Scientist: The target is a bacterial PIN domain-containing protein: MKLLLDTHVLLWWHNEPSRLSESAHEAISNFDNEIFLSVVNGWEVQIKAQLGKLTLSKPLSVILEQEQATNDFRLLPVTMAHVLALDLFPLHHRDPFDRLLVAQVHQEEMTLVTHDPKLSAYAVPLLW

The starting minibinder is: NNLTDEERAELQDSAEILDRMILSGKFIRDNPELLKAMQTSREAGVALIAWLKRTKAAVMEELQ

Modelled complex:
Amino acid sequence: MKLLLDTHVLLWWHNEPSRLSESAHEAISNFDNEIFLSVVNGWEVQIKAQLGKLTLSKPLSVILEQEQATNDFRLLPVTMAHVLALDLFPLHHRDPFDRLLVAQVHQEEMTLVTHDPKLSAYAVPLLW
Amino acid sequence: NNLTDEERAELQDSAEILDRMILSGKFIRDNPELLKAMQTSREAGVALIAWLKRTKAAVMEELQ
Repeated sequence: MKLLLDTHVLLWWHNEPSRLSESAHEAISNFDNEIFLSVVNGWEVQIKAQLGKLTLSKPLSVILEQEQATNDFRLLPVTMAHVLALDLFPLHHRDPFDRLLVAQVHQEEMTLVTHDPKLSAYAVPLLW
Repeated sequence: NNLTDEERAELQDSAEILDRMILSGKFIRDNPELLKAMQTSREAGVALIAWLKRTKAAVMEELQ
């Protein structure tokens, strides 16, 4: 499977893997799965840290480099196709980062690993 | 308006995030090294900023 992690899942995986559900931890650990991190995850961390809404124990670039090297996590850019897909998803959820992730998983035919029950309103595959 | 205190706080929070995303997006759009680092195009960046601005306008309308 192709898995895209939301921002909280990435941070839990890296710092507190016991906070992941058993299914999420097993899916991310399975080398048969392709694990993706979006540029959107990085953007969310940067913006929320600047606003004091999120705190990191180490620089995000270090986290991303370590997970890419250790676990073969792949970086997913934001393409024009992803941006155009944003109009397919109504405002069920006010978080613009989550809406970008939903558009990306739709276009790339991925599954979104997330604990957020509000995302179930979108017609995209979810894992938790 | 008919917003609860919690709903108003969420919309104000979203507006603040959207302001920062628009400013950050414009900075990235105009910086070729950042576009390369984020593996995106200037054209995708322009379209994303337009979407962010429309989204902020909708949030501000709900707050009124």

Colleague: Every structure and binding outcome here is predicted, not measured.

Scientist: For the first trial, assess whether the binder edits M38N and A44F damage binding.

Colleague: They do; predicted binding suffers badly. In helix 3, binder Ala44 rests on target Met80, while Phe44 also reaches Val78, Thr79 and Val83. Binder Asn38 loses methionine's faint contacts, and Thr40 loses its hydrogen bond to the target's Val78 backbone. The ring may crowd this patch, though either edit could be responsible.

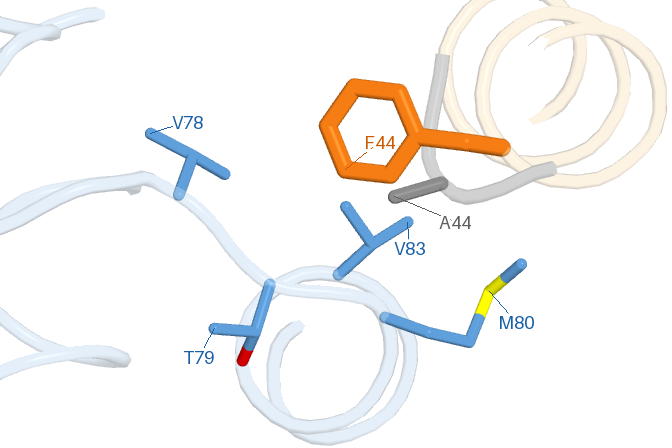
A44F, old side chain gray and new orange, with target Val78, Thr79, Met80 and Val83 in blue. Throughout, dashed lines are the polar contacts of just the one model drawn; the text counts only contacts that most of the models share.

Scientist: Would you expect M38E with E62D to loosen the binder's hold?

Colleague: Yes, the predicted hold is far looser. In the parent, our best design so far, Met38 grazes target Val39 and Pro77, and binder Glu62 forms a salt bridge with target Arg94. The variant cannot be placed reliably, so its contacts are unknown.

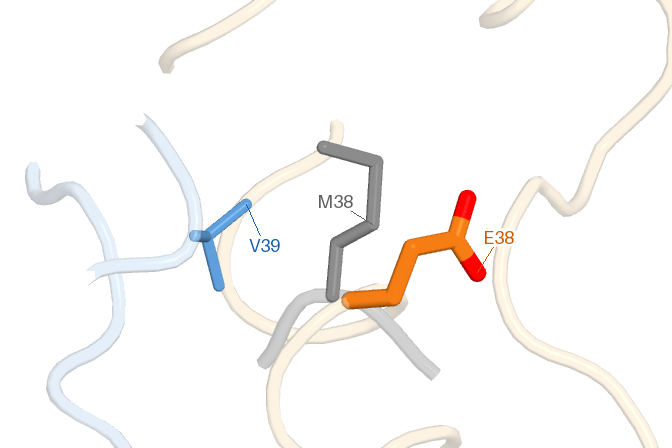
M38E beside target Val39.

Scientist: Does the D13N, E62D variant hold on more tightly?

Colleague: Seemingly not; its modelled grip loosens greatly. Binder Asp13 and Glu62 pair with target Lys53 and Arg94, respectively. Neither the neutral Asn13 nor the shorter Asp62 keeps a lasting contact. Losing both attachments without replacement may explain the drop.

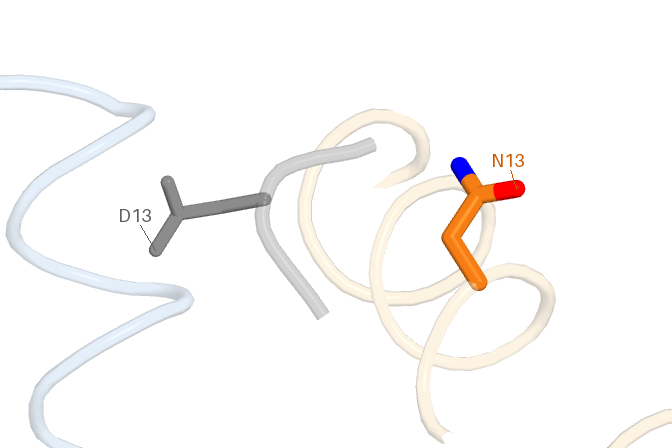
D13N, with the old binder laid onto the new pose and no target residue close enough to draw.

Scientist: Assess whether Q39E with S41Q damages binding.

Colleague: It does; computed binding suffers. In the binder's loop, Gln39 lies against target Pro77, which Glu39 only brushes, and the Thr40 hydrogen bond disappears. Binder position 41 has no stable contact either way. A charge may suit this nonpolar edge poorly.

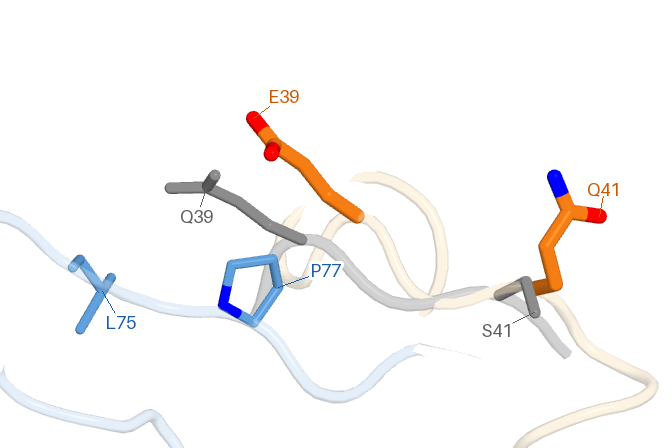
Q39E and S41Q with target Leu75 and Pro77.

Scientist: Would you expect Q12E with G45A to loosen the hold?

Colleague: No, the predicted hold tightens, and this becomes the parent. Neither position steadily touches the target, before or after. Elsewhere, binder Ile17 gains target Pro96, while binder Leu11 and Glu62 move from target Arg94 to His93. Alanine favors helices more than glycine and may steady helix 3, but the edits aren't tested separately.

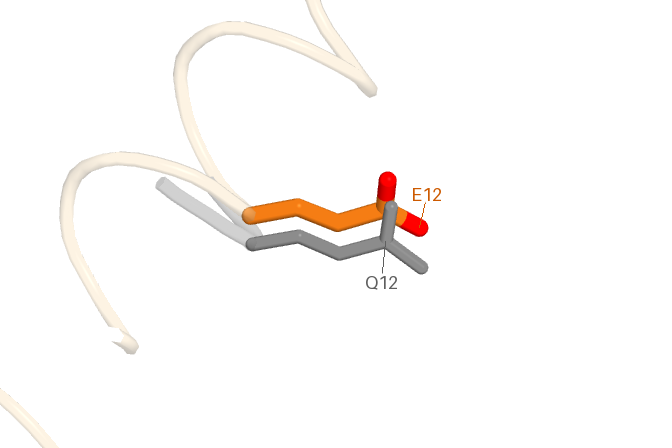
Q12E, with no target residue close enough to draw.

Scientist: Does the S24I, T55E variant hold on more tightly?

Colleague: Seemingly not; its predicted grip loosens sharply. Binder Ser24 hydrogen-bonds to target Trp43; isoleucine touches that ring and target Ile47 but has no hydroxyl. Binder position 55 trades contact with target Leu91 for a salt bridge to Arg99. The lost hydrogen bond may outweigh these gains.

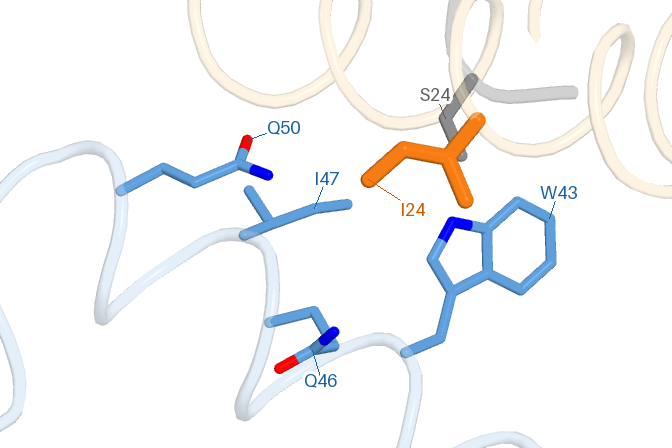
S24I with target Trp43, Gln46, Ile47 and Gln50.

Scientist: Assess whether R20G with L48I damages binding.

Colleague: It does; modelled binding weakens. Binder Arg20 lies along target Ile47 and Leu51, whereas glycine hardly reaches Ile47. Binder Ile48 keeps leucine's contacts with target Trp43 and Val83 but misses Leu100. Both edits reduce their own hydrophobic packing, and glycine may also destabilize helix 1.

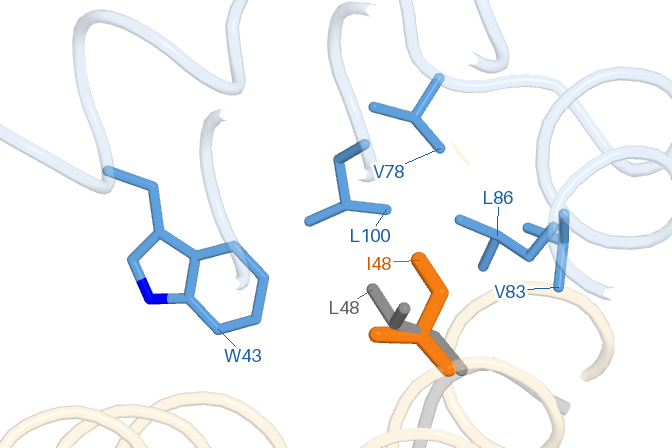
L48I with target Trp43, Val78, Val83, Leu86 and Leu100.

Scientist: Would you expect M21I with T40V to loosen the hold?

Colleague: Yes, it is predicted to loosen greatly. Binder Met21 spans target Trp43, Pro96 and Phe97; the branched isoleucine swaps Pro96 for Ile47. Binder Val40 resembles threonine in shape but lacks its hydroxyl, and the hydrogen bond to target Val78 goes. Either loss could matter.

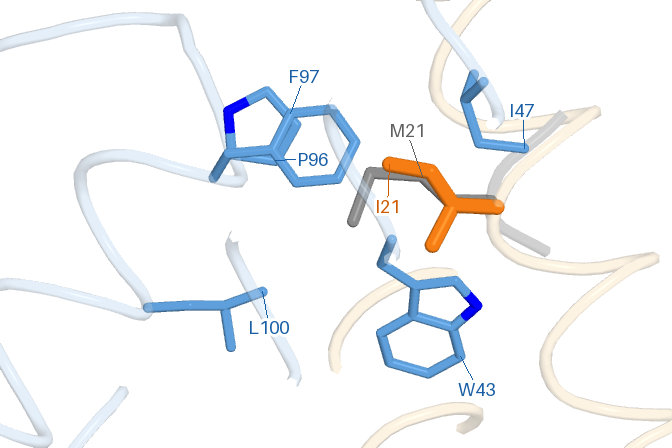
M21I with target Trp43, Ile47, Pro96, Phe97 and Leu100.

Scientist: Does the L11H, E16K, V59A variant hold on more tightly?

Colleague: Seemingly not; its computed grip is much weaker. Binder Glu16 touches target Leu51 and pairs with Lys53, while its lysine replacement does neither, plausibly through charge repulsion. Binder His11 keeps leucine's contact with target His93 and adds Arg94, and binder Ala59 loses valine's faint touch on His93.

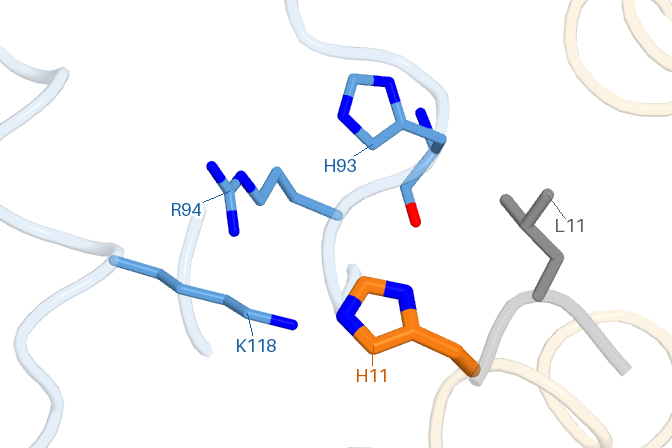
L11H with target His93, Arg94 and Lys118, the old binder laid onto the new pose.

Scientist: Assess whether Q39H with W51I damages binding.

Colleague: It does; predicted binding suffers. Binder Trp51 stretches across target Leu86, Pro96 and Arg99, while isoleucine reaches only Val83 and Leu86. Binder His39 keeps target Pro77 and adds Val39 and Leu75, apparently too little to offset losing the broad ring.

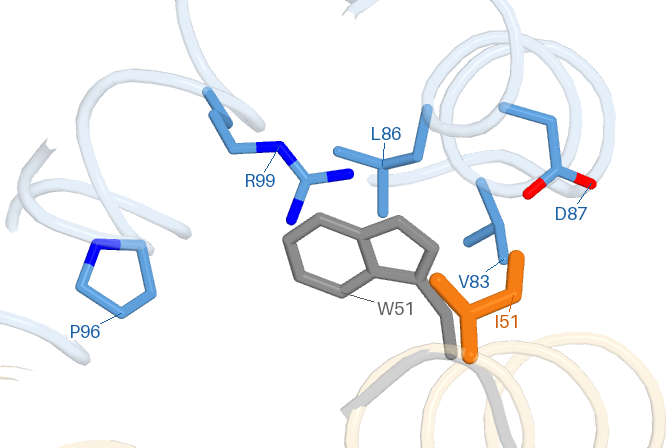
W51I with target Val83, Leu86, Asp87, Pro96 and Arg99.

Scientist: Would you expect S24P with W51Q to loosen the hold?

Colleague: Yes, the modelled hold loosens severely. No trustworthy placement emerges to show new contacts. Proline removes the hydroxyl facing target Trp43 and may distort helix 1, while glutamine replaces the binder's large aromatic surface with a polar group.

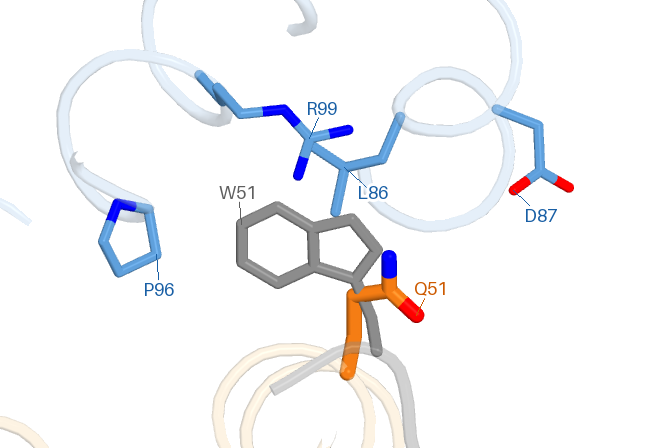
W51Q with target Leu86, Asp87, Pro96 and Arg99.

Scientist: Does the E10Q, W51A variant hold on more tightly?

Colleague: Seemingly not; its predicted grip loosens. Binder Gln10 gives up glutamate's salt bridge to target Lys118, and binder Ala51 retains only a trace of tryptophan's packing, at target Leu86. New hydrogen bonds from binder Ser14 and Thr55 apparently don't compensate.

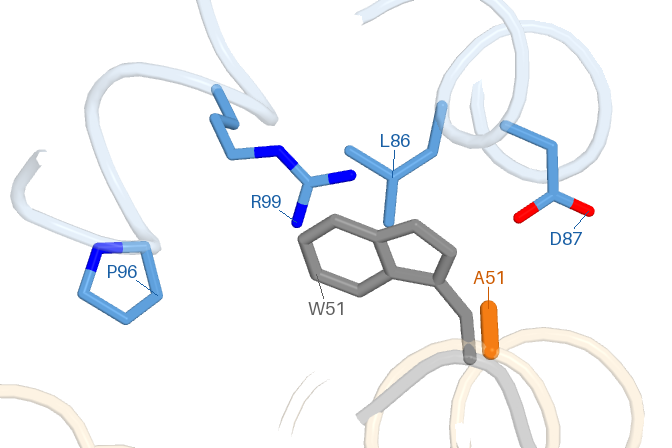
W51A with target Leu86, Asp87, Pro96 and Arg99.

Scientist: Assess whether I17E, Q39L and V59A damage binding.

Colleague: They do; computed binding suffers heavily. The parent's Ile17 sits on target Pro96 and Phe97, where burying a carboxylate would probably be costly. The variant's placement is too uncertain to confirm that or to judge the other two edits.

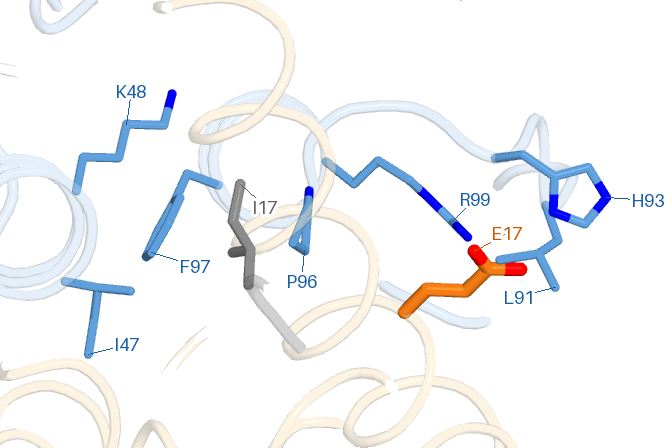
I17E laid onto the earlier design's pose, with target residues including Ile47, Pro96 and Phe97.

Scientist: Would you expect S24K with A44E to loosen the hold?

Colleague: Yes, the predicted hold is much looser, and the binder shifts. Its Lys24 still touches target Trp43 but hydrogen-bonds to Gln46 instead. Its Glu44 meets target Pro77, where alanine met Met80. Long, charged side chains may not fit where these small ones sit.

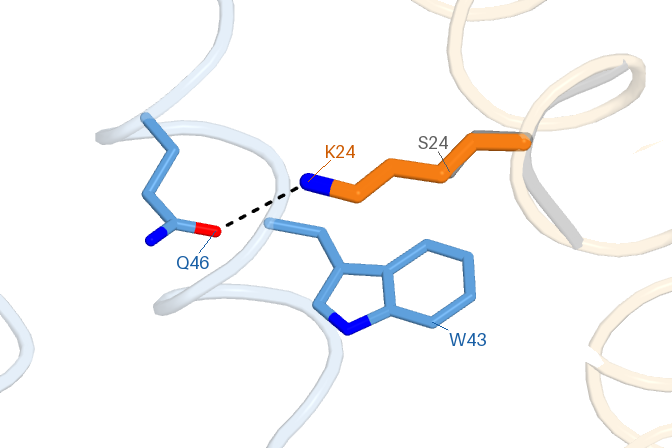
S24K with target Trp43 and Gln46, the old binder laid onto the new pose.

Scientist: Does the Q39F, E62R variant hold on more tightly?

Colleague: Seemingly yes; predicted binding improves, making this the parent. Binder position 39 moves from target Pro77 to Val78. Binder Thr40 loses its hydrogen bond to Val78, but binder Met38 forms one, backbone to backbone, and binder Ile28 gains target Trp43. Binder Arg62 only skims target His93, where glutamate rested. The rearranged loop is a plausible cause, though neither edit is isolated.

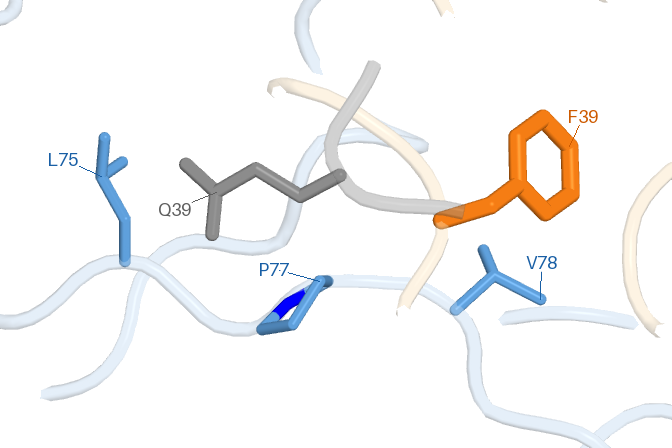
Q39F with target Leu75, Pro77 and Val78.

Scientist: Assess whether D13Y, S14V and V59I damage binding.

Colleague: They don't; modelled binding improves, and all three carry forward. Binder Tyr13 lies against target Lys53, replacing aspartate's salt bridge. Binder Val14 lightly brushes more of the target's His92 to Pro96 stretch than serine does, and binder Ile59, like valine, contacts His92. Added nonpolar surface may help, even though binder Glu10 also loses its salt bridge.

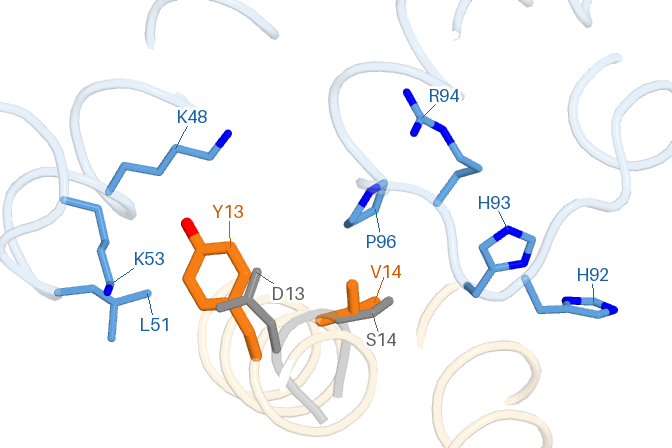
S14V and D13Y with target residues including Lys53, His92, Arg94 and Pro96.

Scientist: Would you expect F39E with T55E to loosen the hold?

Colleague: Yes, the predicted hold loosens. Binder Glu39 meets target Pro77 rather than phenylalanine's partner Val78, and binder Ile28 and Met38 lose packing against target Trp43 and Val39, respectively. Binder Glu55 turns threonine's light touch on target Arg99 into a salt bridge, which may not repay the lost packing.

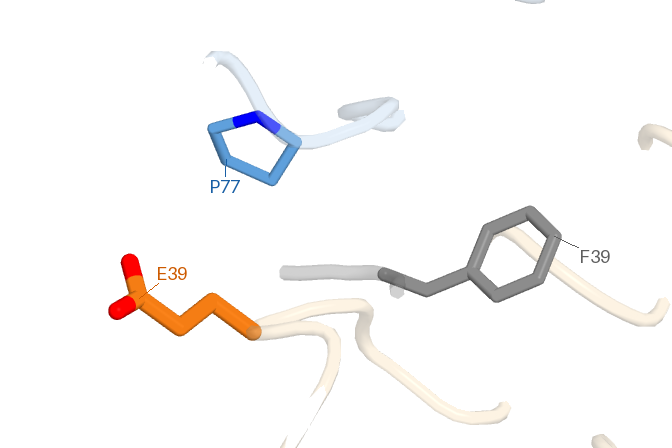
F39E with target Pro77, the old binder laid onto the new pose.

Scientist: Which design is best overall?

Colleague: The one carrying Q12E, D13Y, S14V, Q39F, G45A, V59I and E62R, predicted to bind far better than the start, with a confidently modelled interface: NNLTDEERAELEYVAEILDRMILSGKFIRDNPELLKAMFTSREAAVALIAWLKRTKAAIMERLQ

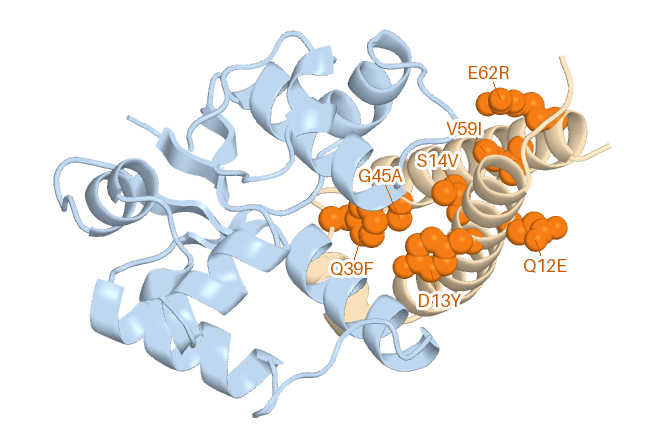
The final complex, target pale blue and binder pale orange, with side chains that differ from the start as orange spheres.

Scientist: What does this target want from a binder?

Colleague: The predictions favor a hydrophobic core from two helices. Binder Ile17, Leu18 and Met21 cover the target's Pro96 and Phe97 patch, binder Leu48 spans target Trp43, Val83 and Leu100, and binder Trp51 lays a broad ring across target Leu86, Pro96 and Arg99.

Around that core, they favor small binder residues at 24 and 44: serine hydrogen-bonding to target Trp43, and alanine against target Met80. The binder's long Arg20 and acidic Glu16 cover target Leu51, and its aromatic Tyr13 and Phe39 meet target Lys53 and Val78. Binder Met38 and Thr40 both end up with backbone hydrogen bonds to that valine.

They disfavor shrinking binder Arg20 or Trp51, enlarging positions 24 or 44, a positive charge at 16, and glutamate at 17, 38, 39 or 55. Because the edits come in groups, these preferences are inferences, but well-fitted packing and backbone hydrogen bonds appear to count for more than extra salt bridges.